The target is an AlpA family phage regulatory protein from Gammaproteobacteria, possibly a single domain of it.

Target sequence: MKAEFNSPTSEERLQVLRNNGEPHDRLVREKERQHITSVSRSTAWKLEQVGQFPLRKSIGLKSCGWLLSDLLYWISER

Starting antibody Fv, with heavy (HC) and light (LC) chains each numbered sequentially: VH: QVQLKQSGPGLVQPGGSLSITCTVSGFSLTKYEVHWVRQSPGKGLEWLGVIFVSGGAHYNTPFTSRLSINKDNSKSQVFFKMNSLQSNDTAIYYCARESRDFPFALDYWGQGTLVTVSA VL: DIQMTQSPVILSVSPGERVSFSCRASQSIYENLHWYQQRTNGSPRLLIKYASILDSGIPSRFSGSGSGTDFTLSINSVESEDIADYYCQQVLQLPTTFGAGTKLELK

Here is the predicted structure of the unmutated complex.
Amino acid sequence: MKAEFNSPTSEERLQVLRNNGEPHDRLVREKERQHITSVSRSTAWKLEQVGQFPLRKSIGLKSCGWLLSDLLYWISER
Amino acid sequence: QVQLKQSGPGLVQPGGSLSITCTVSGFSLTKYEVHWVRQSPGKGLEWLGVIFVSGGAHYNTPFTSRLSINKDNSKSQVFFKMNSLQSNDTAIYYCARESRDFPFALDYWGQGTLVTVSA
Amino acid sequence: DIQMTQSPVILSVSPGERVSFSCRASQSIYENLHWYQQRTNGSPRLLIKYASILDSGIPSRFSGSGSGTDFTLSINSVESEDIADYYCQQVLQLPTTFGAGTKLELK
Repeated sequence: MKAEFNSPTSEERLQVLRNNGEPHDRLVREKERQHITSVSRSTAWKLEQVGQFPLRKSIGLKSCGWLLSDLLYWISER
Repeated sequence: QVQLKQSGPGLVQPGGSLSITCTVSGFSLTKYEVHWVRQSPGKGLEWLGVIFVSGGAHYNTPFTSRLSINKDNSKSQVFFKMNSLQSNDTAIYYCARESRDFPFALDYWGQGTLVTVSA
Repeated sequence: DIQMTQSPVILSVSPGERVSFSCRASQSIYENLHWYQQRTNGSPRLLIKYASILDSGIPSRFSGSGSGTDFTLSINSVESEDIADYYCQQVLQLPTTFGAGTKLELK
């Protein structure tokens, strides 16, 4: 059973967006990330620390986000 | 060390064909997409297409009938071929690597190949 | 296709000054925008990803901001090595498209 998260290829990103009816990729913030993945803030943080969740991107001094395609890919590989 | 090295400059007659080889090192074509972009005084930077990890390609619409992008993973080479060149195809042609973590971010570029289509 | 409009065409500044580059998309692209630097006789160099995320190795004097249709690249204290052309690229959809660029020059 593979638990480690590896970034998808460009084709895999396009495919997972299509499969989920998403016309475009985008940065997703914490509240929406929780809604999309159904994973609590603390659980997502724990998974990220062990390489089992998409890495967050620093968007500014106090902001972070995830790529929608990373999140959908992570869901599809569960 | 990531590098993309392109075959040297070309002089093409109108109606002729262009072939450029992009040889990559420091990364695998089985893990990274490679894009082609040209730069001309008239149209600036213009995206031409991408070869995916899978070996499939996607081309910018105006070029679909005359552009072919292929690769050989074992030789670390990407091949760009365009047919039916005219004077407005004079440009510097680049190959560039797409970041794995940031879609369509072209993080490493070849040195460029100047292609001149004589009048 | 999404058109990207950069302004001004040329920026003339003295060393140490703050400068800002404008990029406007013909429709909302959210944060799906990258910035590149191109020095004379050089290839483009990735600077900023997704409007505001600095690429590895890019000096902290560079910053990016904006979302939707209006985007800004800023250099808070221009150095002589920053003399180059600067391009924005939308990555919302294929074909990905670039602005015409803004030339930065010293007074």

Every structure here is a prediction, and every verdict on binding is computed from the modelled interface rather than measured.

We begin with HC F102Y in CDR-H3, where the phenylalanine lies against the target's Lys57. Binding is predicted to be enhanced by the replacement. Tyr102 rests on the same lysine and picks up no new partner, so the contacts alone do not account for the gain. Plausibly the ring keeps covering the lysine's aliphatic stem while the hydroxyl better suits the wet surroundings of its charged tip. This variant becomes the parent sequence.

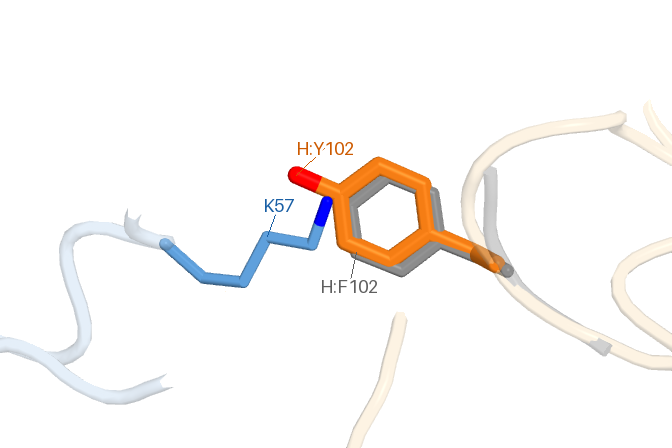
HC F102Y beside the target's Lys57, with the old side chain in gray, the new one in orange and target residues in blue. Only one of the repeated predictions is pictured each time, with dashes for its possible hydrogen bonds; the discussion ignores those that don't recur across predictions.

HC Ser54 in CDR-H2 hydrogen-bonds to the target's Glu11, and LC Tyr50 in CDR-L2 sits on its Leu27 and Leu67. It is HC S54H/LC Y50F that is being evaluated, and the result is a far looser predicted binder than the parent sequence. The model can no longer place the antibody reliably, so there are no new contacts to read. Phenylalanine keeps the ring that covered the leucines, which makes me suspect the bulky histidine more, but the pair cannot be separated here.

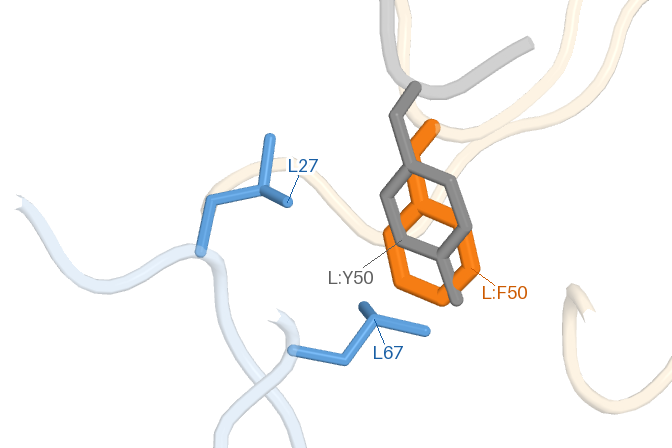
LC Y50F with the target's Leu27 and Leu67.

HC E33P/LC Y50N replaces the same tyrosine along with a CDR-H1 glutamate that lies against the target's Ser10 and hydrogen-bonds to its backbone. The model says this weakens the interface. Pro33 only grazes Ser10, Asn50 finds no lasting partner, and the antibody shifts. HC Val53 leaves the target's Thr9, and HC Arg100 loses its hydrogen bonds to Ser7 and Arg13. In exchange, HC Phe104 reaches Ser10, LC Leu92 meets Asp25 and LC Gln93 hydrogen-bonds to His24, evidently without making up the loss. Proline cannot take over the carboxylate's role and asparagine covers leucines poorly, so either may contribute.

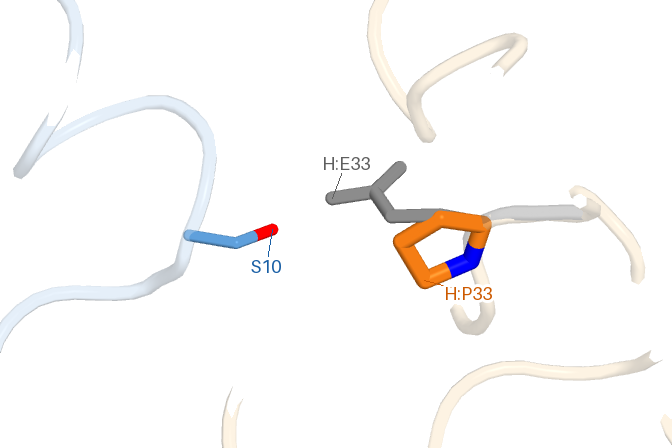
HC E33P near the target's Ser10, with the earlier binder superimposed on the new pose.

In CDR-H2, HC Phe52 rests on the target's Ser10 and Glu11, and the next variant replaces it together with the leucine-covering LC Tyr50. HC F52Y/LC Y50Q against the parent sequence is roughly a tie in predicted binding. Tyr52 stays on Glu11 but not Ser10, while Gln50 hardly reaches Leu27 and Leu67. Ser10 meanwhile gains a hydrogen bond from HC Glu33 and a contact with HC Phe104. The ring at LC 50 thus seems dispensable in this setting, although gains elsewhere could be masking a cost. The parent sequence is kept.

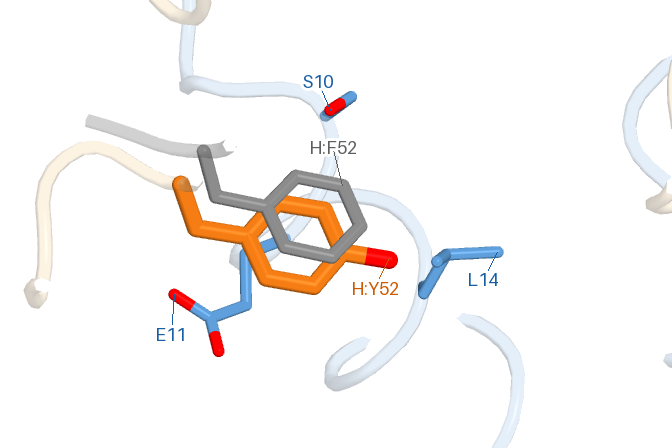
HC F52Y with the target's Ser10, Glu11 and Leu14.

What is modelled in the next case is LC V91I, at a CDR-L3 valine with no consistent target contact, and it appears to impair binding. The isoleucine does not engage the target either, so the contacts offer no explanation. One possibility is that the extra carbon crowds neighbouring loops within the antibody.

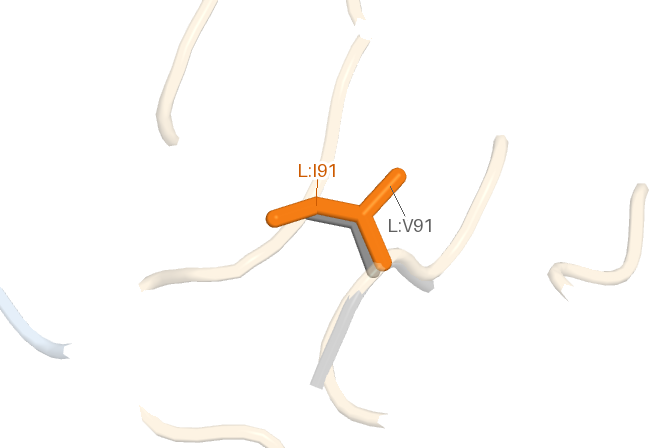
LC V91I, with no target residue near enough to be drawn.

Here HC F52G is examined, removing the ring that lies over the target's Ser10 and Glu11. Predicted binding is greatly diminished by it. Glycine scarcely touches Glu11, and a new hydrogen bond from HC Glu33 to Ser10 does not rescue the variant. Since tyrosine was tolerated in the earlier pair, I infer that this site needs a broad side chain against the target's helix. Glycine may also make CDR-H2 too flexible.

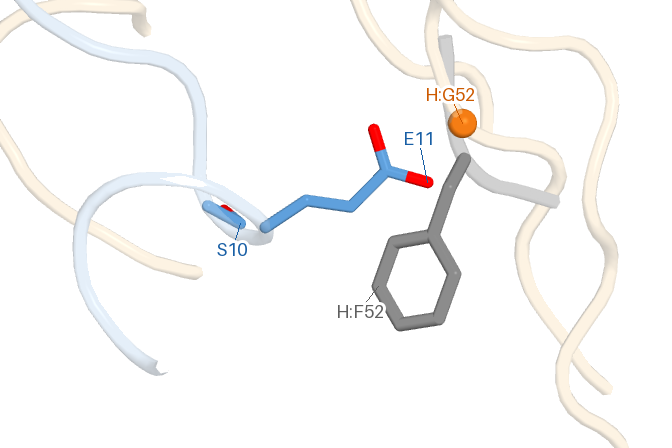
HC F52G with the target's Ser10 and Glu11.

We return to HC Ser54, the partner of the target's Glu11, and LC Tyr50, over Leu27 and Leu67. With HC S54A/LC Y50N, the antibody is expected to be a much looser binder than the parent sequence. No trustworthy pose emerges. Alanine is small, so crowding is an unlikely cause, but it has no hydroxyl to offer Glu11. Both variants lacking Ser54 lose a defined pose, whereas Asn50 appeared earlier in one that kept a shifted pose. That points toward the serine, though it is never replaced alone.

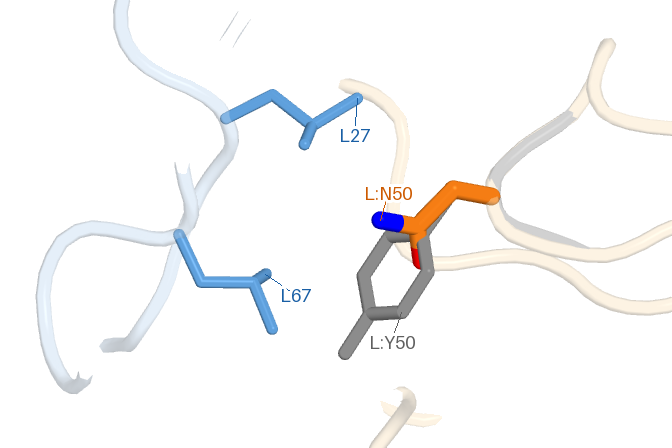
LC Y50N with the target's Leu27 and Leu67, the variant superimposed on the earlier design's pose.

LC Ile53 in CDR-L2 leans on the target's Lys57, and LC I53Y puts an aromatic ring in its place. According to the model, this severely weakens the interface. The tyrosine settles against Ser58 instead of the lysine. Probably a compact, branched side chain fits beside this strand in a way that a long, flat one cannot. A lysine that suits tyrosine at HC 102 need not suit it from another direction.

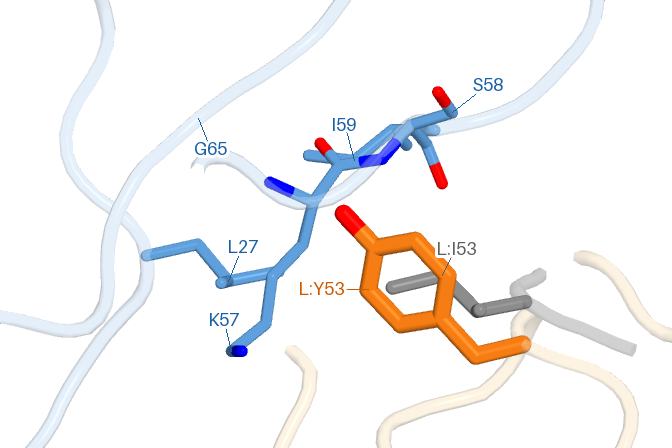
LC I53Y among the target's Leu27, Lys57, Ser58, Ile59 and Gly65.

HC Arg100 in CDR-H3 lies along the target's Ser7 and hydrogen-bonds to that residue's backbone, while its own backbone bonds to Arg13. Set HC R100L against the parent sequence, and the predicted advantage goes to the parent by a wide margin. The variant has no well-defined position on the target. Leucine keeps some hydrocarbon bulk but has neither arginine's reach nor its hydrogen-bond donors, which are probably what secure the target's N-terminal loop.

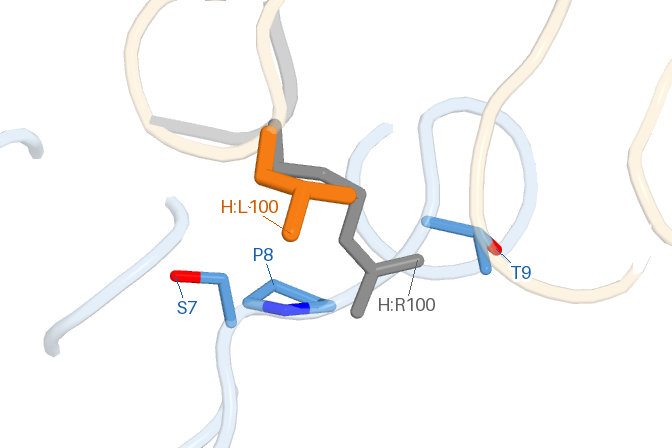
HC R100L with the target's Ser7, Pro8 and Thr9.

HC Pro103 in CDR-H3 nestles against the target's Arg13 and Leu67, and LC Ile53 against Lys57. When HC P103G/LC I53F is modelled, it appears to impair binding badly. Again the docking becomes uncertain. Glycine would remove both the proline's contact surface and its restraint on the loop, while phenylalanine repeats the aromatic shape that fared poorly at LC 53. Either could be enough, so this does not establish how much the proline matters.

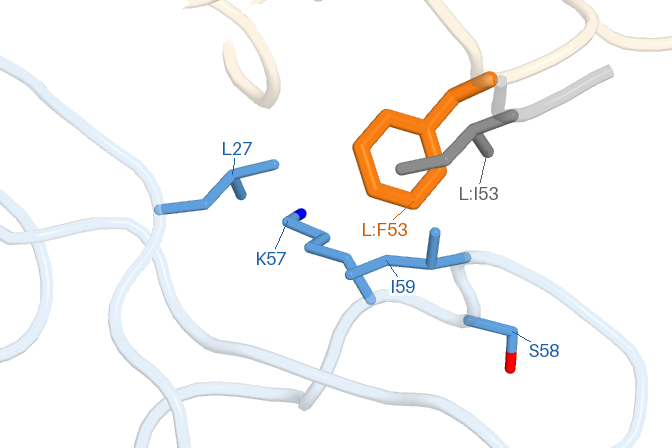
LC I53F with the target's Leu27, Lys57, Ser58 and Ile59.

LC Y30L is examined next, at a CDR-L1 tyrosine that makes no persistent contact with the target. Computed binding is enhanced by it. Leu30 now lies against the target's Arg26. Across the interface, HC Glu33 gains a hydrogen bond to Ser10, while HC Phe52 loses touch with that serine. The likely benefit is that leucine fits against the arginine's aliphatic stretch where the larger ring did not, putting an idle position to use. The replacement joins HC F102Y in the parent sequence.

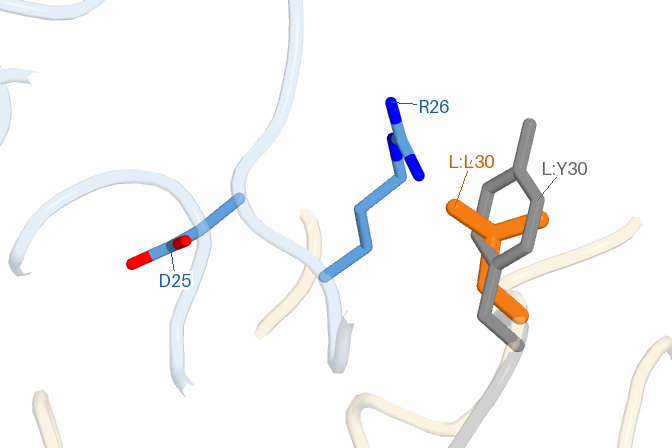
LC Y30L with the target's Asp25 and Arg26.

HC Glu33 now hydrogen-bonds to both the side chain and backbone of the target's Ser10, but its negative charge sits close to Glu11. HC Asp101 in CDR-H3 hydrogen-bonds to Ser7. The variant under evaluation is HC E33D/D101E, and it is predicted to be a tighter binder than the parent sequence. Asp33 keeps the bond to the Ser10 side chain, gives up the one to its backbone, and no longer presses a like charge toward Glu11. Glu101 leaves Ser7 and bonds through its own backbone to Lys57. Relief of repulsion and a better-seated CDR-H3 are both reasonable explanations, and neither replacement can claim the gain alone. Both are carried forward.

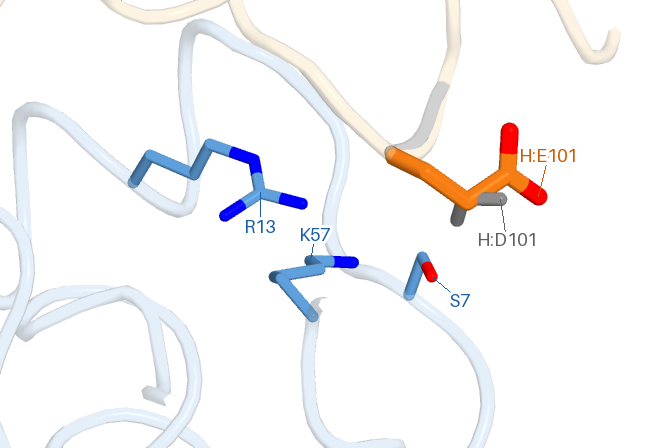
HC D101E with the target's Ser7, Arg13 and Lys57.

HC V53L lengthens the CDR-H2 valine that sits against the target's Thr9. The model has it weakening the interface sharply. Leucine still touches Thr9, but on the other chain LC Ile53 loses the contact it has by now with the target's Ile59. My reading is that there is room only for a short side chain at Thr9, and that a longer one nudges the target enough to spoil distant packing. The parent sequence keeps its valine.

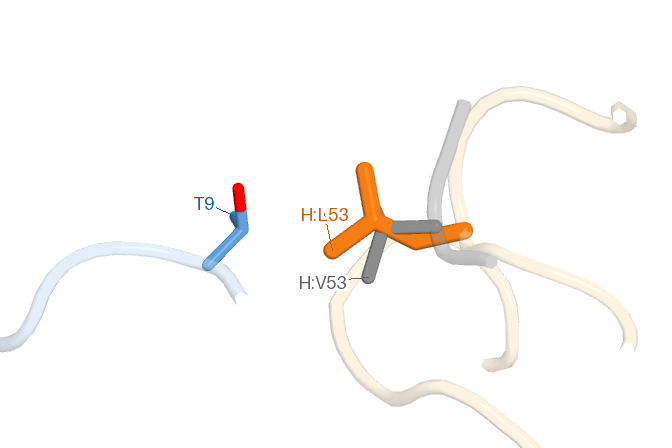
HC V53L with the target's Thr9.

HC Y102Q exchanges the ring lying on the target's Lys57 for a flexible amide. In predicted binding, the advantage is with the parent sequence. Glutamine makes only a glancing contact with the lysine. Phenylalanine and tyrosine both cover it, so the aromatic face seems to be the main requirement, with polarity helping only when the ring is retained.

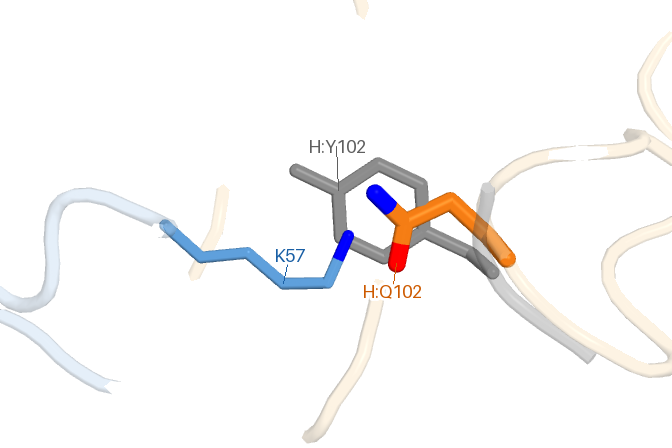
HC Y102Q with the target's Lys57.

HC Arg100 at this stage lies across the target's Ser7 and Thr9 and retains its hydrogen bonds to Ser7 and Arg13. The replacement modelled here is HC R100Y, and it appears to impair binding drastically. As with leucine, the antibody finds no dependable pose. Tyrosine is large and can donate a hydrogen bond, so bulk and a donor are apparently not enough. The site probably needs arginine's flexible reach and guanidinium group.

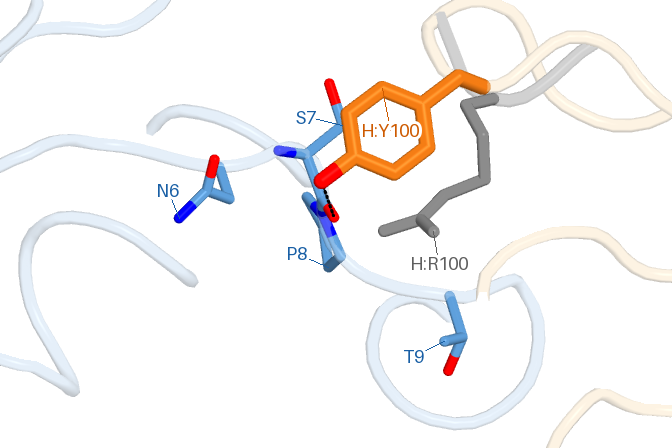
HC R100Y with the target's Asn6, Ser7, Pro8 and Thr9.

The best design overall carries HC E33D/D101E/F102Y and LC Y30L. Its modelled interface is confident, and it is predicted to bind far better than the starting antibody.

Final sequence: VH: QVQLKQSGPGLVQPGGSLSITCTVSGFSLTKYDVHWVRQSPGKGLEWLGVIFVSGGAHYNTPFTSRLSINKDNSKSQVFFKMNSLQSNDTAIYYCARESREYPFALDYWGQGTLVTVSA VL: DIQMTQSPVILSVSPGERVSFSCRASQSILENLHWYQQRTNGSPRLLIKYASILDSGIPSRFSGSGSGTDFTLSINSVESEDIADYYCQQVLQLPTTFGAGTKLELK

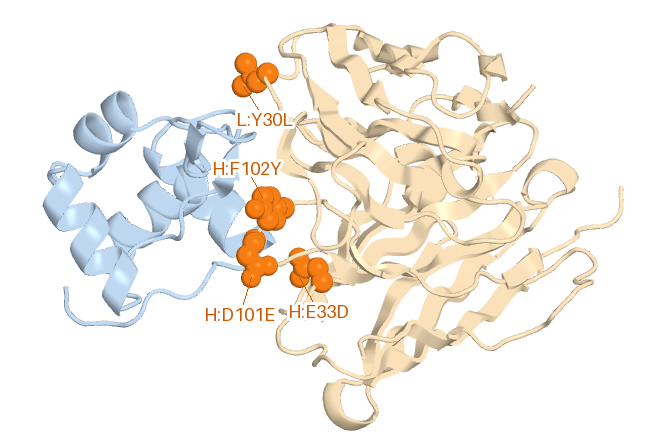
The final complex, with the target in pale blue, the binder in pale orange and the side chains that differ from the start as orange spheres.

The predictions favor a close-fitting heavy chain around the target's N-terminal loop and the helix that follows. That means arginine at HC 100 along Ser7 and Thr9, a short valine at HC 53 against Thr9, an aromatic ring at HC 52 over Ser10 and Glu11, and probably the hydroxyl of HC Ser54 for Glu11. Ser10 takes hydrogen bonds from HC Asp33 and Glu98, with the shorter acid at 33, favored together with Glu101, keeping clear of Glu11. On the target's strand, Lys57 is best served by tyrosine at HC 102 alongside the backbone of Glu101, and Ile59 by a compact isoleucine at LC 53. HC Pro103, against Arg13 and Leu67, is safest kept.

The light chain covers the target's loop from His24 to Leu27, with Leu92 on His24, Asn32 bonded to the backbone of Asp25, Leu30 on Arg26, and Glu31 and Tyr50 on Leu27. Of these, leucine at LC 30 is favored over tyrosine, and LC 50 seems to allow some latitude. The predictions argue against stripping the rings from HC 52 or 102, replacing HC Arg100, putting an aromatic residue at LC 53, or adding even a single carbon at HC 53 or LC 91.